Client: The site on this LprI family lysozyme inhibitor from Enterobacteriaceae mixes small hydrophobic patches with charged side chains and exposed loop backbone. How can a nanobody cover the greasy parts without stranding the polar groups?

The target is: MRVMMMLLMLFSDLSYATDLECNKVQSSDQVYLCSKQSLEASDKKLNQEYRELLKSVSVQYSSHERLKDEFIKKIKISQRSWIDFRDKNCEVLSYQIDVGTHAYETSINLCKDKMTQERSKELGLILN

The starting nanobody is: EVQLVESGGGLVQAGGSLRLSCVASGITLSNRFMAWYRQPPGNERDWVATIVLDRTFEADSVKGRFTVSRDNAKNTLYLQMNSLEPEDTATYYCWDENKDIWGQGTLVTVSS

Computed backbone of the complex, before any changes:
């Protein structure tokens, strides 16, 4: 009886994770706005995953100060390099679209959004 | 110099399917922000679907029935239309939003 309740609570609510406004696009202008909102959400998620990673390293290495500091330093350098790569890579993929247009911004936002979601998953695996 | 040419329209019975093509010349369609619009008789143009990079977006009225895609090797944009309804009767246009270039349109008539 108690195991069945725990099994029901283990299923994630996929409907809670969806952005209902961007799942029901009704105009071309909404494509641009949805790309912006999606990137803002994935950036927030990445920053949260990054902060949780640094916290987990600090806890797990609390009795090994030198190893902790070196690990955190490597994580920070890796993340900075990754952000620079993401931004430049998305400019390459959007090269054929005129800068200063909503089409360009949409392409940049969607490219960054995909890479940022994938990076969040990568950060979540570092201490697994 | 840049041209978009639609084809594949015609008369089809309700419930049928059509695939529209938009062949581009003077530009390369890969990675571009491309869209399909339609103009029902006596009405304004309505947005139908958009493709940008590997992402697609469809108007709610056609979601699940219409699919936009492109073939970079043929420099061609596609609109696969399934489960057609009389309300889908319109002239269909492809559009390069970035350059604001339209095709001449292809007529789709869906009969009951």
């Amino acid at each position: 009886m108690r195991v069945m309740m725990m099994l029901l609570m283990l299923f994630s609510d996929l409907s809670y994770a969806t952005d209902l406004e961007c799942n029901k696009v009704q105009s071309s202008d909404q494509v641009y706005l949805c790309s912006k909102q999606s990137l803002e959400a994935s950036d927030k998620k990445l920053n949260q995953e990054y902060r949780e990673l640094l916290k987990s390293v600090s806890v797990q290495y609390s009795s090994h100060e030198r190893l902790k500091d070196e690990f955190i330093k490597k994580i920070k350098i890796s993340q900075r390099s990754w952000i620079d790569f993401r931004d430049k890579n998305c400019e390459v993929l959007s090269y054929q679209i005129d800068v200063g247009t909503h089409a360009y911004e949409t392409s940049i936002n969607l490219c960054k959004d995909k890479m940022t979601q994938e990076r969040s998953k990568e950060l979540g695996l570092i201490l697994n | 110099e840049v041209q978009l040419v639609e084809s594949g329209g015609g008369l089809v019975q309700a419930g049928g399917s059509l695939r529209l093509s938009c062949v581009a010349s003077g530009i390369t369609l890969s990675n571009r922000f491309m869209a399909w619009y339609r103009q029902p008789p006596g009405n304004e143009r309505d947005w139908v679907a958009t493709i940008v990079l590997d992402r697609t977006f469809e108007a709610d009225s056609v979601k699940g029935r219409f699919t936009v895609s492109r073939d970079n090797a043929k420099n061609t944009l596609y609109l696969q239309m399934n489960s057609l309804e009389p309300e889908d009767t319109a002239t269909y246009y492809c559009w390069d939003e970035n350059k604001d270039i339209w095709g001449q349109g292809t007529l789709v008539t869906v009969s009951s």

Consultant: We can compare mutations against the working design, meaning the best so far. All structures and binding effects here come from computation, with nothing measured in an assay. Numbering is sequential along each chain, not by an antibody scheme.

Client: What does Ser30→Thr/Phe57→Ala do? The binder's Ser30 grazes target Gln96, and Phe57 in CDR2 rests on target Val31 and Leu110.

Consultant: The pair is predicted to diminish binding, and no reliable pose emerges. Losing a ring that spans two hydrophobic residues is the likely cost, though the mutations are not separated.

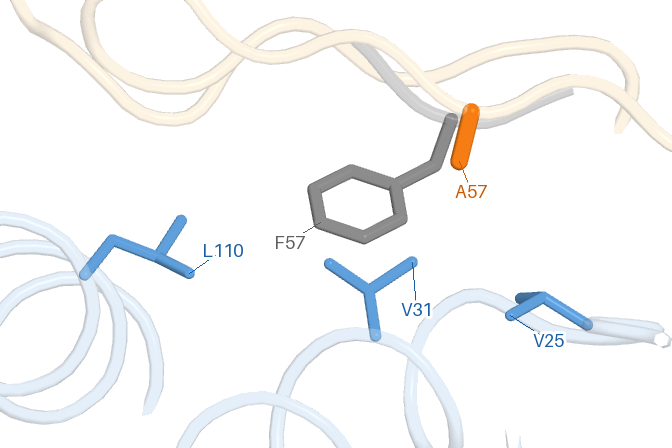
Phe57→Ala near target Val25, Val31 and Leu110, with the old side chain gray, the new one orange and target residues blue. In every panel, a dashed line is a polar contact in that particular model; the text counts only contacts that most of the models share.

Client: And Val52→Tyr/Lys99→Tyr? Val52 in CDR2 meets target Ser107, while Lys99 in CDR3 forms a salt bridge with target Asp98.

Consultant: This is predicted to diminish binding sharply, leaving the pose uncertain. Tyrosine may be too bulky at 52, and at 99 it cannot supply the positive charge.

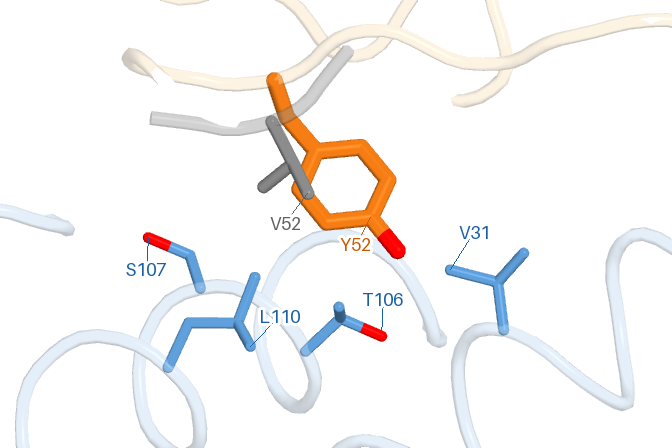
Val52→Tyr beside target Val31, Thr106, Ser107 and Leu110.

Client: What about Thr28→Val/Ser30→Asp, where both original CDR1 residues only brush target Gln96?

Consultant: Predicted binding is essentially unchanged, so neither is kept. Val28 settles against target Gln96, and binder Asn31 gains a hydrogen bond to the backbone of target Leu93, but binder Asp60 loses its backbone bond with target Val25. These changes may cancel.

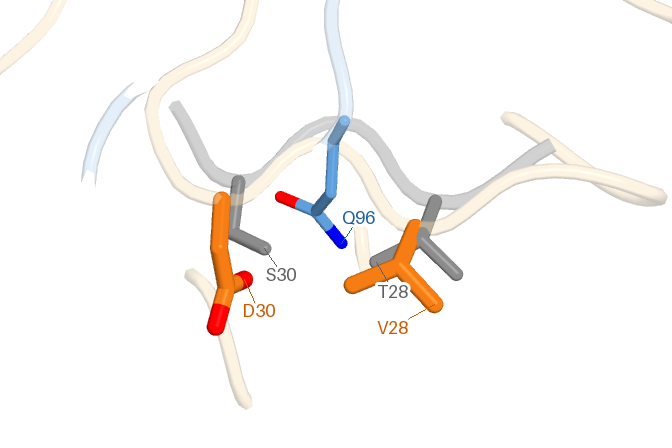
Thr28→Val/Ser30→Asp beside target Gln96.

Client: In CDR2, Leu53 lies against target Ser107 and Cys111, and Asp54 pairs with target Lys114. How does Leu53→Trp/Asp54→Met fare?

Consultant: It is expected to diminish binding. With no dependable pose, I can only infer that the indole crowds the helix or that methionine sits poorly beside the lysine.

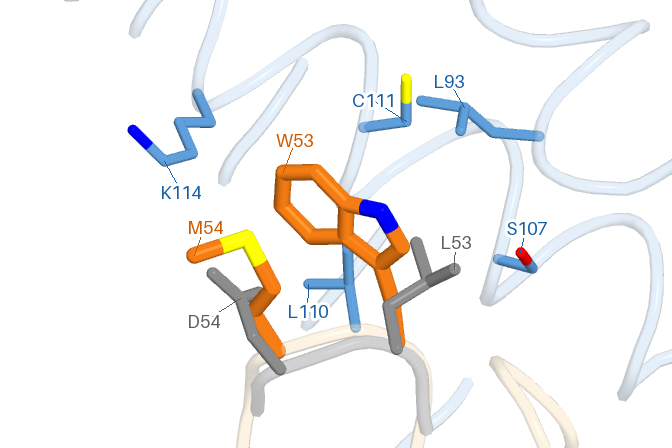
Leu53→Trp/Asp54→Met near target Leu93, Ser107, Cys111 and Lys114.

Client: Consider Thr50→Tyr/Asn98→His. Thr50 in CDR2 touches target Val31. Asn98 in CDR3 contacts target Ile97 and Asp98, hydrogen bonding to the latter's backbone and to target Thr101.

Consultant: Together they are predicted to diminish binding greatly, with no trustworthy pose. Histidine may miss the amide's hydrogen bonds, or tyrosine may overfill position 50.

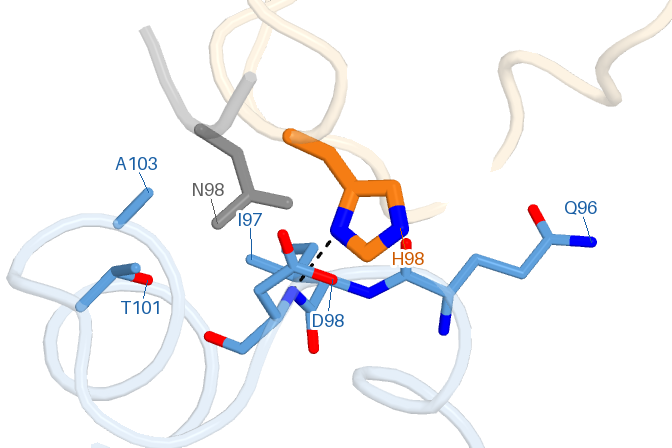
Asn98→His beside target Gln96, Ile97, Asp98 and Thr101.

Client: What of Ser30→Asn alone, at the binder's glancing contact with target Gln96?

Consultant: Modelled binding holds steady. Asparagine skims that glutamine much as serine does, suggesting a position on the rim of the interface.

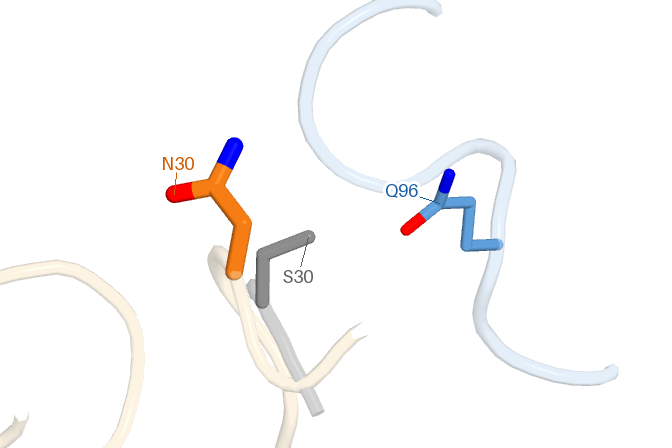
Ser30→Asn next to target Gln96.

Client: And Phe57→Gln/Glu58→Gln? The binder's ring covers target Val31 and Leu110, while its Glu58 hardly reaches target Val25.

Consultant: This design is predicted to diminish binding severely, and its pose is unresolved. Both designs that remove Phe57 suffer, which suggests the patch needs hydrophobic cover, although each carries a second mutation.

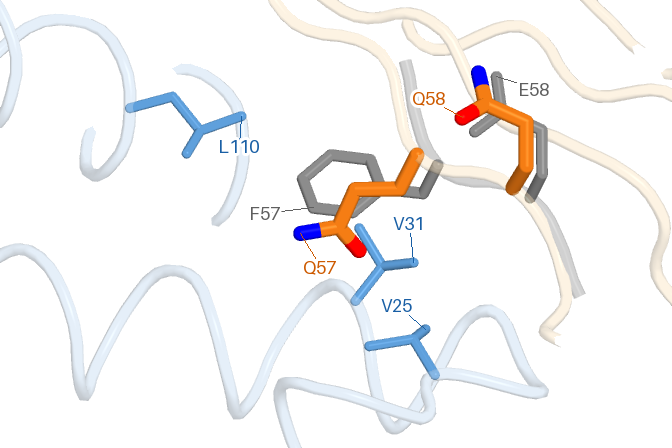
Phe57→Gln/Glu58→Gln near target Val25, Val31 and Leu110.

Client: Ser30→Gln/Glu97→Gln alters two faint contacts, CDR1's with target Gln96 and CDR3's with target Ser28. What follows?

Consultant: Computed binding stays about level. Gln30 remains peripheral, and Gln97 now leans on target Ala103, apparently too small a gain to matter.

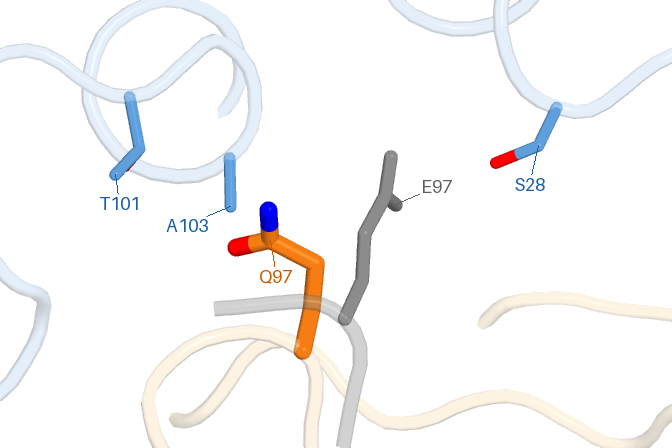
Glu97→Gln among target Ser28, Thr101 and Ala103.

Client: How about Phe33→Tyr/Asp54→Thr? Phe33 in CDR1 sits against target Val31, Ala103 and Thr106, and Asp54 has its salt bridge to target Lys114.

Consultant: No real change in binding is predicted, so the starting nanobody remains the working design. Tyr33 keeps target Ala103 and Thr106 but leaves Val31, and Thr54 scarcely reaches the lysine. That salt bridge may be worth little, as is common when water competes for the charges.

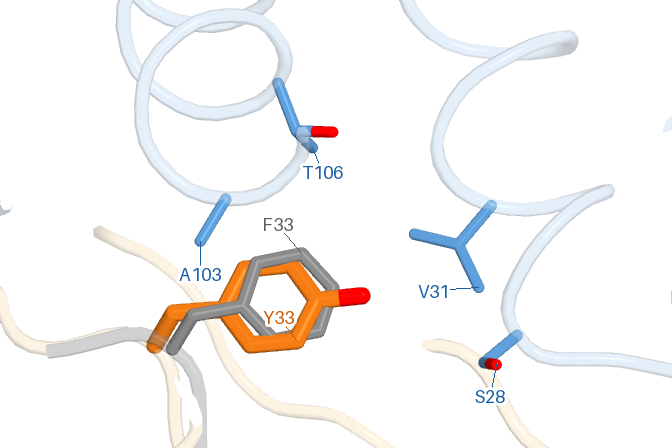
Phe33→Tyr near target Ser28, Val31, Ala103 and Thr106.

Client: What does Leu53→Gln do where the leucine meets target Ser107 and Cys111?

Consultant: It is predicted to boost binding and enters the working design. Gln53 keeps both contacts and adds a hydrogen bond to target Ser107, probably satisfying a hydroxyl that leucine can only cover. Elsewhere, binder Asn31 bonds to the backbone of target Leu93, while framework Trp47 loses target Val31 and Asp60 loses its bond to target Val25.

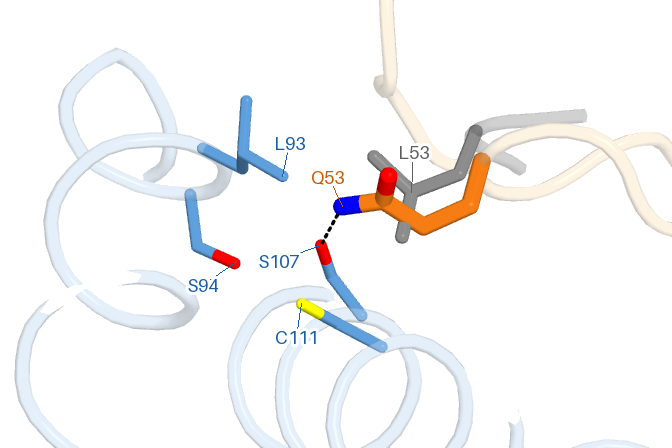
Leu53→Gln among target Leu93, Ser94, Ser107 and Cys111.

Client: Binder Val52 now nestles against target Thr106, Ser107 and Leu110, and Asp54 still pairs with target Lys114. What about Val52→Ser/Asp54→Leu?

Consultant: The prediction is that binding is greatly diminished, with no credible pose. Since threonine is tolerated at 54, I suspect the loss of valine's snug nonpolar fit, though leucine could also contribute.

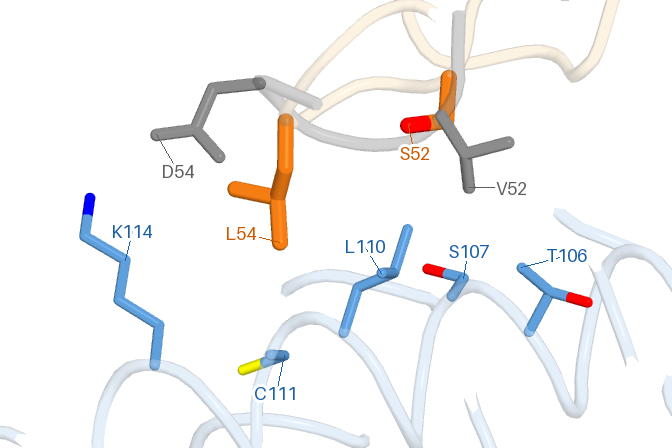
Val52→Ser/Asp54→Leu near target Thr106, Ser107, Leu110 and Lys114.

Client: And Phe33→Pro/Ala59→Asn? The ring contacts target Val31, Ala103 and Thr106, while Ala59 in CDR2 just brushes target Val25.

Consultant: This pair is predicted to boost binding, and both are carried forward. Pro33 tucks against target Ile97 and Ala103, and Asn59 hydrogen bonds to the backbone of target Gln26. Binder Trp47 and Asp60 recover their lost contacts, and Asp60 adds target Lys24, although Asn31 loses its bond and Gln53 fits less closely against target Ser107. A compact, rigid proline may let the nanobody seat differently.

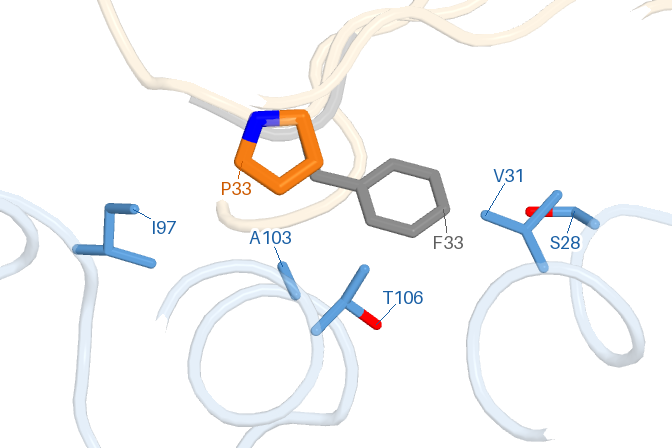
Phe33→Pro near target Val31, Ile97, Ala103 and Thr106.

Client: Asn98→Lys replaces the binder amide that lies along target Ile97 and Asp98, bonding to the Asp98 backbone and Thr101. What happens?

Consultant: That single mutation is predicted to diminish binding steeply. Lys98 keeps target Ile97 and reaches the backbone of target Gln96, but gives up both original hydrogen bonds. Binder Arg32 loses its bond to that backbone, and Lys99 its salt bridge to target Asp98. A long cation seems to disrupt a network that suits a short amide.

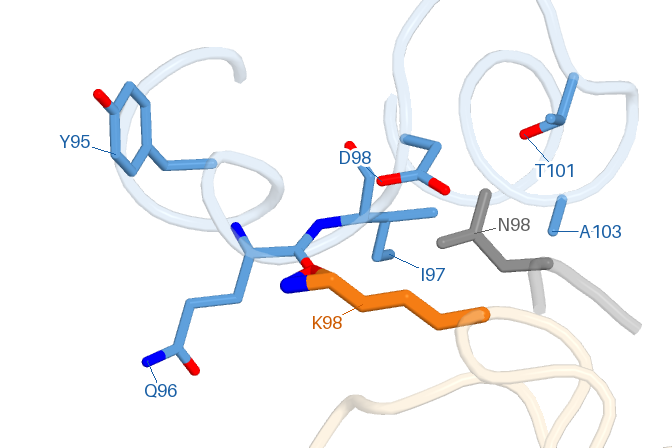
Asn98→Lys beside target Gln96, Ile97, Asp98 and Thr101.

Client: What about Glu58→Tyr/Asn59→Ala? Binder Glu58 grazes target Val25, and Asn59 bonds to the backbone of target Gln26.

Consultant: Binding is expected to stay much the same, and the working design stands. Both new residues only skim target Val25. The Gln26 bond disappears, as do binder Asp60's contacts with target Lys24 and Val25. This hints that Pro33 matters more than Asn59, though Tyr58 clouds the comparison.

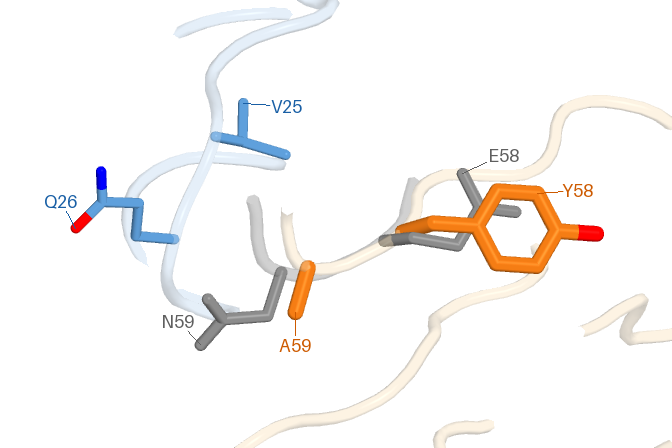
Glu58→Tyr/Asn59→Ala beside target Val25 and Gln26.

Client: And Asp54→Thr by itself, at the salt bridge with target Lys114?

Consultant: It leaves predicted binding about where it is and is not adopted. Thr54 makes only slight contact with the lysine, while binder Gln53 gains a bond to the backbone of target Ser107. The charge pair again looks dispensable.

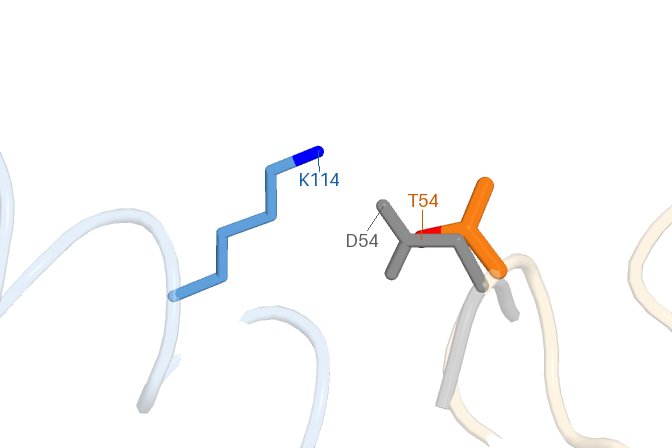
Asp54→Thr next to target Lys114.

Client: How does Asn31→Leu/Thr50→His fare? Asn31 in CDR1 lightly touches target Leu93, Ile97 and Ser107, and Thr50 rests on target Val31.

Consultant: It is predicted to boost binding strongly and becomes the working design. Leu31 presses against target Leu93, and His50 spans target Ser28 and Val31. Binder Gln53 bonds to the Leu93 backbone and closes on target Ser107, while Asp54 draws against target Lys114. Binder Arg32 loses its bond to target Gln96, and Asn98 loses its Thr101 bond and some contact with target Asp98. Better cover of two hydrophobic spots plausibly outweighs those losses, but neither mutation can be credited alone.

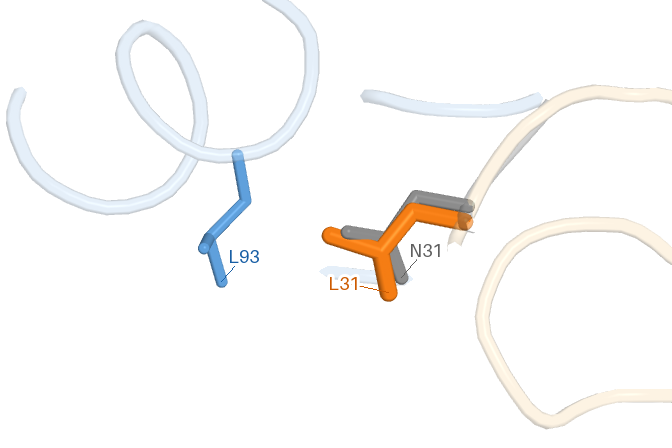
Asn31→Leu beside target Leu93.

Client: What does Pro33→Glu do, given that the proline sits against target Ile97 and Ala103?

Consultant: Predicted binding is heavily diminished. Glu33 touches target Ala103 and Thr106 but leaves Ile97, and binder Gln53 trades the backbone of target Leu93 for that of Ser107, among other shifts. Phenylalanine, tyrosine and proline are all accommodated here, so burying a charge is the likely penalty.

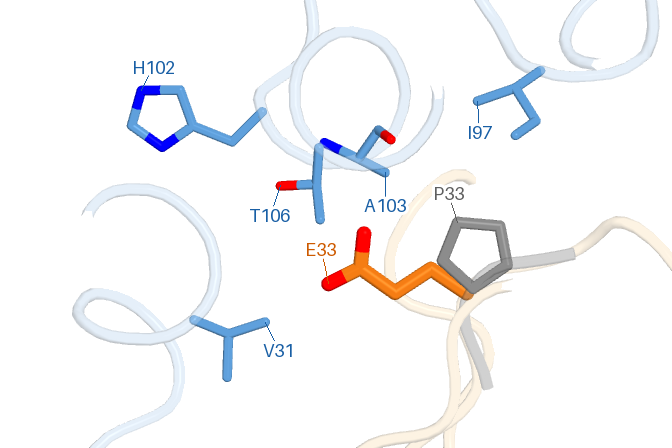
Pro33→Glu near target Val31, Ile97, Ala103 and Thr106.

Client: Which design comes out best overall?

Consultant: The one carrying Asn31→Leu/Phe33→Pro/Thr50→His/Leu53→Gln/Ala59→Asn. This set is predicted to boost binding greatly over the start, with a confidently modelled interface.

Its sequence is: EVQLVESGGGLVQAGGSLRLSCVASGITLSLRPMAWYRQPPGNERDWVAHIVQDRTFENDSVKGRFTVSRDNAKNTLYLQMNSLEPEDTATYYCWDENKDIWGQGTLVTVSS

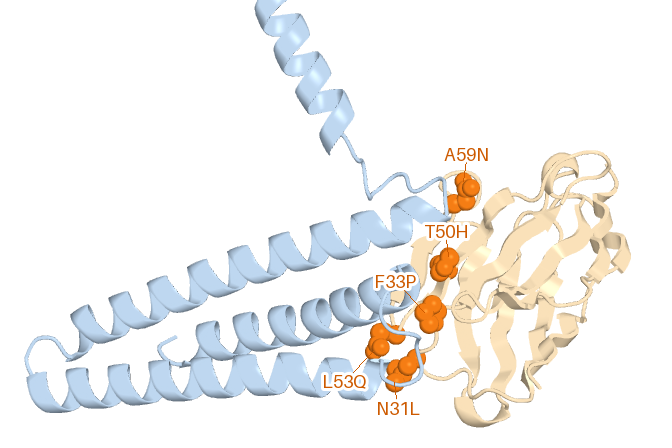
The whole final complex, with the target pale blue, the binder pale orange and the mutated side chains as orange spheres.

Client: So what does this target want from a binder?

Consultant: The predictions favor well-fitted cover for its hydrophobic patches. That means binder Leu31 on target Leu93, Pro33 on target Ile97 and Ala103, and a compact Val52 against target Thr106, Ser107 and Leu110. The binder's Trp47, His50 and Phe57 surround target Val31 with rings.

They also favor neutral amides where the target offers backbone or a hydroxyl: Gln53 for target Leu93 and Ser107, and Asn98 for the target loop from Gln96 to Asp98, with Lys99 pairing with that aspartate. Binder position 30 tolerates several polar residues, and the salt bridge at 54 and the hydrogen bond at 59 appear optional.

The clearest things to avoid are glutamate at binder position 33 and lysine at 98. Less certainly, because those mutations come in pairs, the predictions argue against removing the ring at 57, replacing Val52 with tyrosine or serine, and putting tyrosine at 50 or tryptophan at 53.